The target is an N-acetyltransferase domain-containing protein, possibly represented here by a single domain. The binding site is built largely from strands, with neighbouring helices and loops, and mixes charged side chains with aromatic and aliphatic ones.

Target sequence: MLKDIIIRTFQKEDLEQVLQLFYETVHTVNAKDYNVLQLQAWAPDRLDRERWLESLEKNICYVADYKGVIVGFGDYNDEHYVDRLFTHKGYQGKGIASYILQKLEKEAVKLQHREIYTETSITAKPFFERNGYICLKEQKKQHNGQIFINYVMKKIAFS

The starting design is a 65-residue minibinder: MELDDNERISREELADFLEEEFGLGVRAYFWIIRQGKESYTVAEIKEYVRRYREEKGEYYDDIFV

All structures and binding outcomes here are computed by a model, not measured. Each round makes substitutions in the incumbent, the best binder so far, which is initially the starting design.

In round 1, the Glu19Arg, Arg27Ile and Glu58Tyr variant is predicted to bind much more weakly than the incumbent. Originally, Glu19 in the binder's first helix forms a salt bridge with target Lys137, and Arg27 in the second pairs with target Glu79 and Asp83, while loop residue 58 only grazes the target. The variant cannot be placed reliably. Losing both complementary charges is a plausible cause, and the starting design stays.

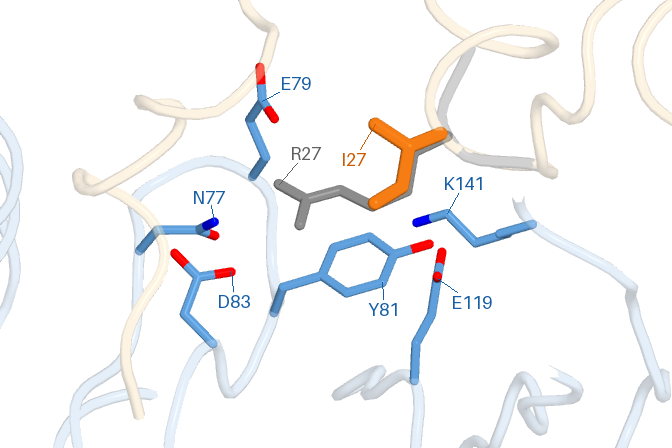
Arg27Ile overlaid on the earlier pose near target Glu79, Tyr81, Asp83 and Glu119, with the old side chain gray, the new one orange and target residues blue. Each close-up shows one of several predicted models, with close polar atoms joined by dashes; some don't hold up in repeat predictions, and the text doesn't count them.

In round 2, Ile63Arg makes predicted binding about the same. In the binder's C-terminal loop, Ile63 has no lasting contact. Arginine gains a salt bridge with target Asp83 but also approaches target Arg84, so attraction and repulsion may cancel. The incumbent is unchanged.

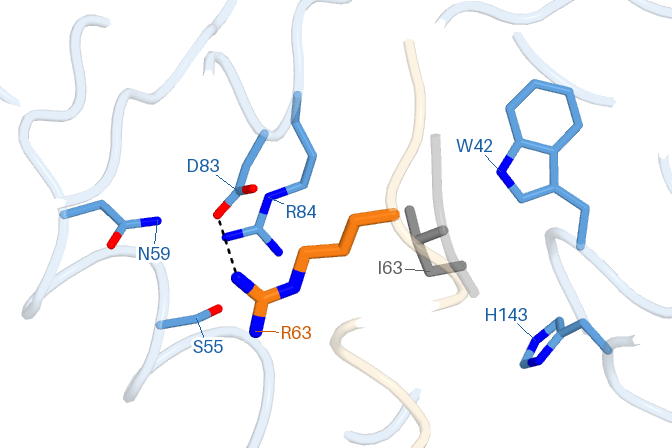
Ile63Arg beside target Asp83 and Arg84.

Round 3 evaluates Asp16Glu and Glu19Arg. This binder is expected to bind far more weakly than the incumbent, and is dropped. No dependable pose emerges. Position 16, also in the first helix, keeps its charge and previously only brushed target Lys137, so suspicion falls on the charge reversal at 19, opposite that lysine.

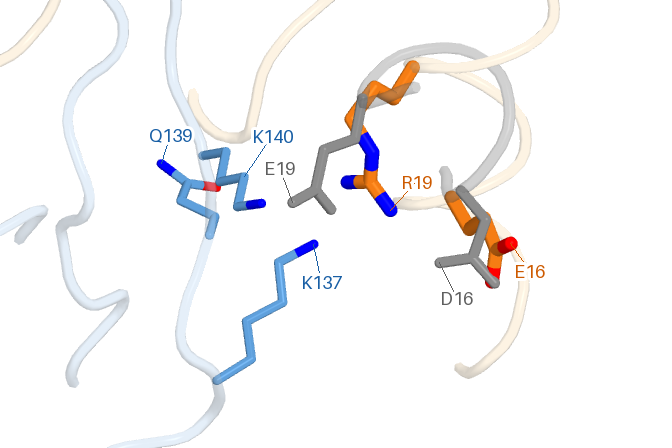
Glu19Arg and Asp16Glu with target Lys137, Gln139 and Lys140.

In round 4, Val26Tyr, Ile63Arg and Phe64Met, compared with the incumbent, produce tighter predicted binding. In the second helix, Tyr26 keeps valine's contact with target Val152 and also lies against target Lys137. Arg63 again pairs with target Asp83, and flexible Met64 takes over phenylalanine's place against target Trp42, Ser121, Phe148 and Asn150. Since Ile63Arg alone is neutral, the gain probably needs at least one of the others. All three carry forward.

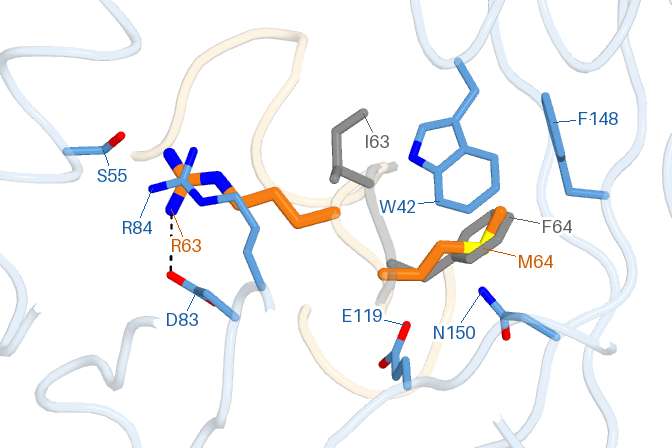
Phe64Met and Ile63Arg with target Trp42, Asp83, Arg84, Phe148 and Asn150.

In silico, the affinity of round 5's Gly23Ala, Tyr60Gln and Arg63Tyr variant declines relative to the incumbent, which stays. Ala23 preserves the loop's backbone hydrogen bond with target Gln142. However, Gln60 loses tyrosine's hydrogen bond to target Asn77, and Tyr63 touches target Asp83 without a salt bridge. Either loss could matter.

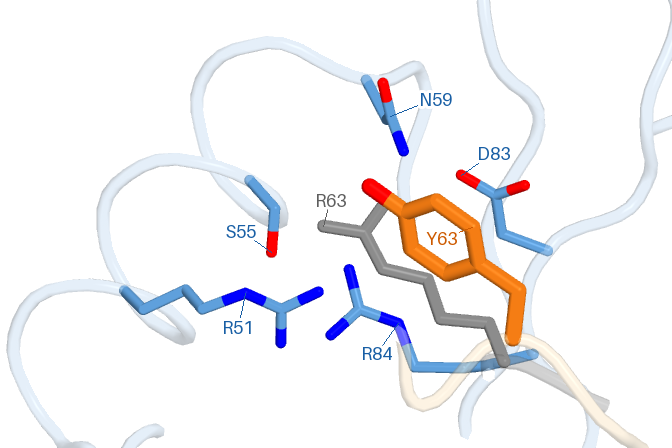
Arg63Tyr near target Asp83 and Arg84.

In round 6, the Asp62Ala variant has a stronger modelled bond with the target than the incumbent does, and replaces it. Alanine gives up a hydrogen bond to target His143 but still rests against it, while the backbone of binder Arg63 gains one to target Lys141. Burying a carboxylate here may cost more than its hydrogen bond repays.

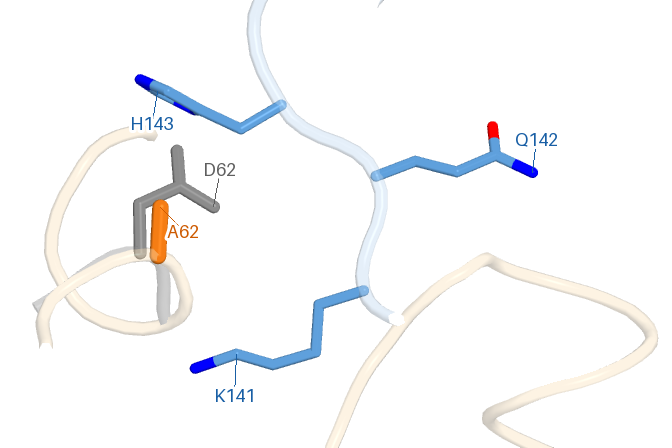
Asp62Ala beside target Lys141, Gln142 and His143.

In round 7, Glu19Phe and Arg63Tyr make predicted binding much weaker, and neither is kept. Phe19 lies against target Lys140 and Lys141, but the salt bridges from binder positions 19 and 16 to target Lys137 disappear. Tyr63 trades its bridge with target Asp83 for a hydrogen bond to target Arg84. Aromatic packing seems a poor exchange for these charge pairs.

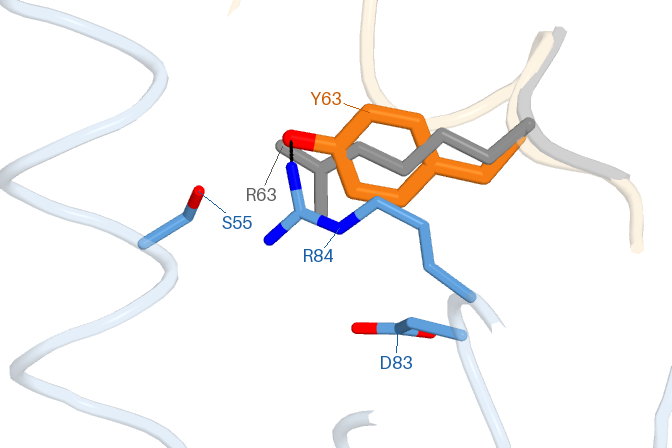
Arg63Tyr with target Ser55, Asp83 and Arg84.

Round 8 evaluates Glu19Ile, Lys56Arg and Val65Ile. This binder is predicted to bind more weakly than the incumbent, and is set aside. Arg56, in the third helix, retains the salt bridge with target Glu79, and terminal Ile65 stays against target Leu85 and Phe128 while reaching further neighbours. Ile19 merely touches target Lys137, and binder residues 23 and 26 lose backbone hydrogen bonds to the target, suggesting that this edge loosens.

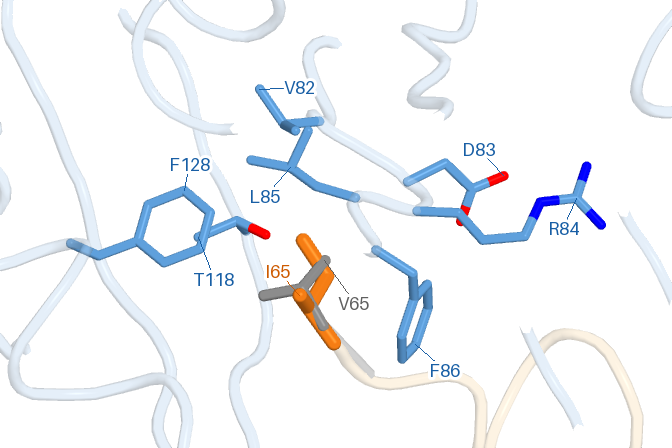
Val65Ile among target Val82, Arg84, Leu85 and Phe128.

In round 9, Tyr60His produces looser computed binding than the incumbent, so tyrosine stays. The shorter histidine only skims target Asn77, losing the hydrogen bond, and the backbone link from binder Arg63 to target Lys141 also goes. Tyrosine's reach probably helps position this loop.

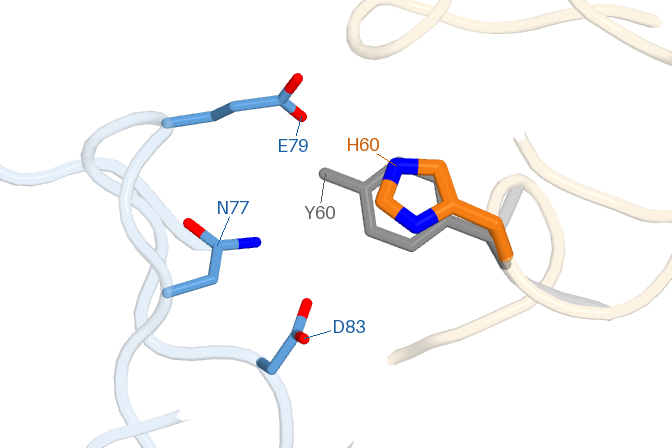
Tyr60His near target Asn77 and Glu79.

In silico, the affinity of round 10's Phe30Tyr, Gly57Ala and Arg63Lys variant falls far below the incumbent's, and it is discarded. Phe30, in the second helix, sits against target Tyr81 and Tyr117, whereas Tyr30 hardly reaches them. Lys63 keeps the bridge to target Asp83 but loses the backbone bond to target Lys141. Loop residue 57 makes little contact either way, though alanine could strain a turn. The culprit remains uncertain.

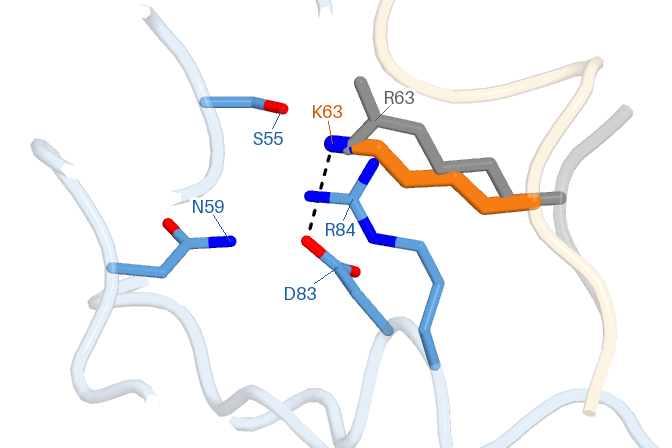
Arg63Lys beside target Asp83 and Arg84.

In round 11, the Glu58Pro and Tyr59Asp variant is predicted to hold the target more strongly than the incumbent, and takes its place. Pro58 gains a contact with target Arg51, and Asp59 touches target His143 as tyrosine did. Proline may stiffen the loop favorably, but the substitutions are not tested separately. Binder Arg63 loses its backbone bond to target Lys141, so that bond appears dispensable.

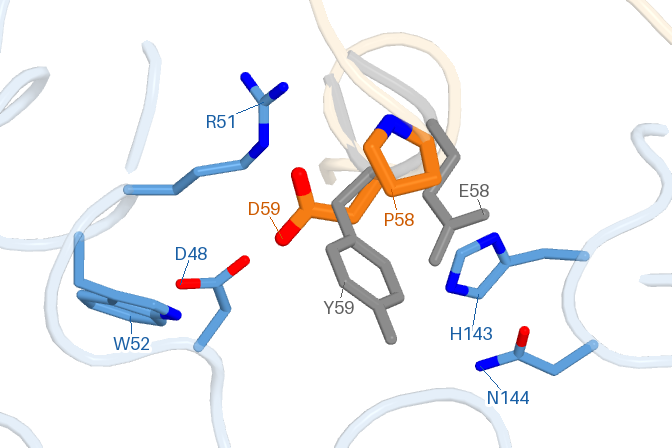
Tyr59Asp and Glu58Pro near target Arg51, Trp52 and His143.

In round 12, Gly25Tyr and Val65Phe make expected binding much weaker, leaving the incumbent in place. Tyr25 adds a hydrogen bond to the backbone of target Gln142, where the loop glycine made little contact. Phe65 keeps valine's backbone bonds but shifts from target Arg84 and Thr120 toward Phe86 and Ala124. Binder Asp16 and Glu19 both lose their bridges to target Lys137, suggesting that added bulk displaces the first helix.

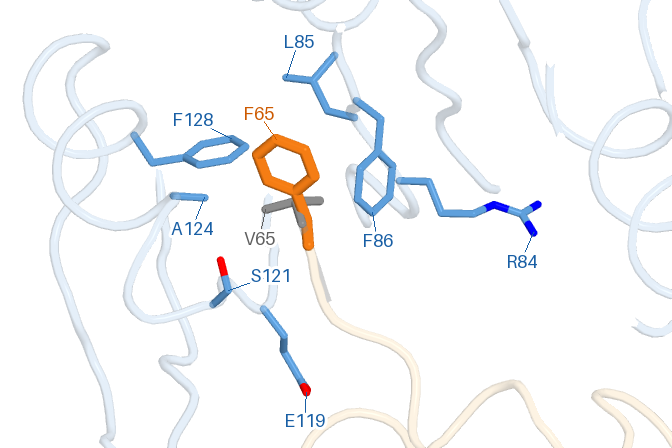
Val65Phe among target Leu85, Phe86, Ala124 and Phe128.

Round 13 evaluates Ala62Asp, Arg63Ile and Met64Phe. This binder is modelled as binding far more weakly than the incumbent, and is rejected. Asp62 regains its hydrogen bond to target His143, but Ile63 cannot pair with target Asp83, and Phe64 lacks methionine's contacts with target Tyr34 and Asn150. Restoring aspartate probably contributes, given round 6.

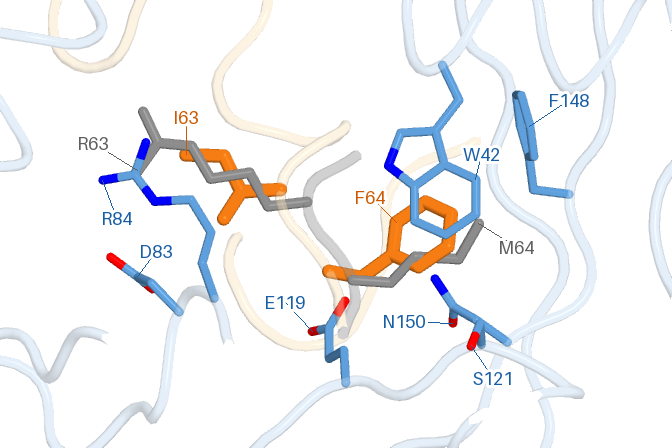
Met64Phe and Arg63Ile with target Trp42, Asp83, Arg84 and Phe148.

In round 14, Glu19Arg, Arg34Gln and Asp61Pro produce much looser predicted binding than the incumbent, which stands. Arg19 has no persistent contact, and Gln34, in the second helix, forfeits a salt bridge with target Glu79. Pro61 touches target Trp52 but loses the backbone hydrogen bond to target Lys141. Several anchors go at once, so blame cannot be divided.

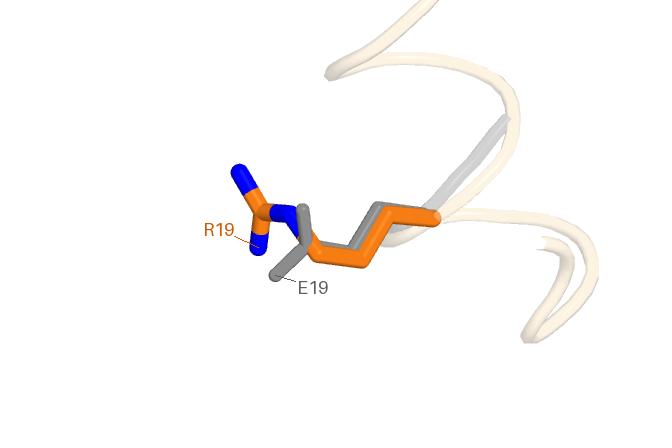
Glu19Arg with the old binder overlaid on the new pose, and no target residue near enough to draw.

In silico, the affinity of round 15's Glu19Phe, Arg63Ile and Met64Phe variant declines relative to the incumbent, and it is not kept. The bridges to target Lys137 vanish, as does position 63's bridge to target Asp83, and Phe64 again misses target Tyr34 and Asn150. A new bridge from binder Asp59 to target Arg51 may soften the loss.

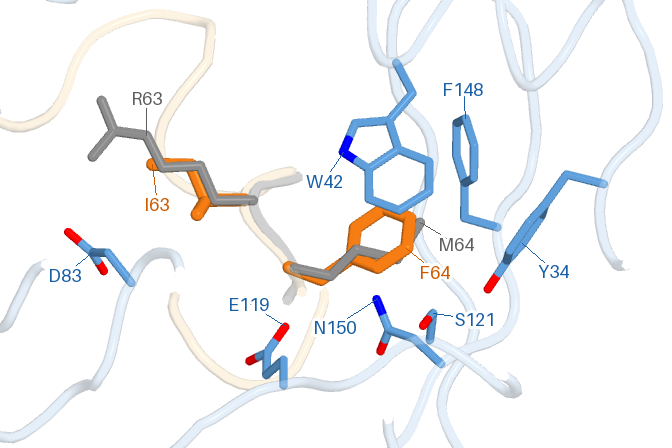
Met64Phe and Arg63Ile with target Tyr34, Trp42, Asp83 and Asn150.

In round 16, the Arg27Tyr and Arg63Met variant has a much weaker predicted bond with the target than the incumbent does, and is dropped. Tyr27 hydrogen bonds to target Asn77 and Glu79, and Met63 rests on target Trp52 and Arg84. Both salt bridges to target Asp83 are gone, and neutral contacts apparently cannot replace them.

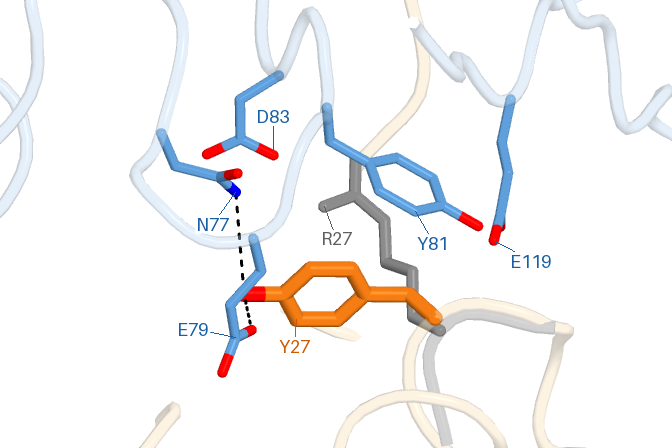
Arg27Tyr near target Asn77, Glu79, Tyr81 and Asp83.

The best design overall comes from round 11 and carries Val26Tyr, Glu58Pro, Tyr59Asp, Asp62Ala, Ile63Arg and Phe64Met. It has a confidently modelled interface and is predicted to bind far better than the start.

Final sequence: MELDDNERISREELADFLEEEFGLGYRAYFWIIRQGKESYTVAEIKEYVRRYREEKGPDYDARMV

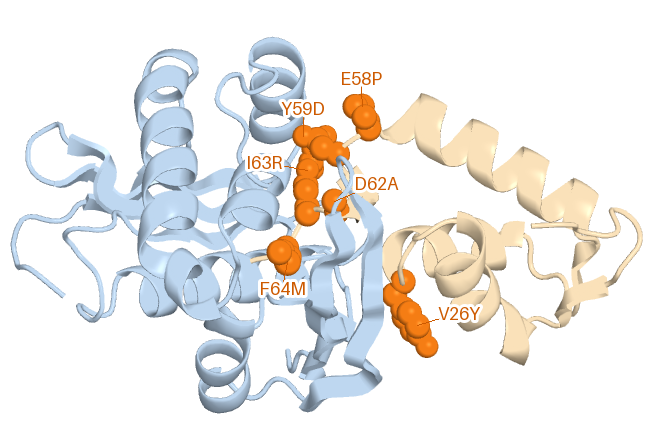
The final complex, with the target pale blue, the binder pale orange and side chains that differ from the start as orange spheres.

The predictions favor a binder with acids at 16 and 19 facing target Lys137, and basic residues at 27, 34, 56 and 63 facing target Glu79 and Asp83. Every variant replacing Glu19 or Arg27 fares worse, though always alongside other substitutions. Binder Tyr26 and Phe30 supply aromatic packing, while Met64 lies against target Trp42 and Phe148, and Val65 sits against target Leu85 and Phe128 with its backbone bonded to target Glu119 and Ser121.

The clearest preferences, from single substitutions, are tyrosine over histidine at binder position 60 and alanine over aspartate at 62. Proline at 58 and aspartate at 59 are favored as a pair. The predictions discourage reversing the charge at 19, trading salt bridges for neutral packing, and adding bulky rings at 25 and 65 together.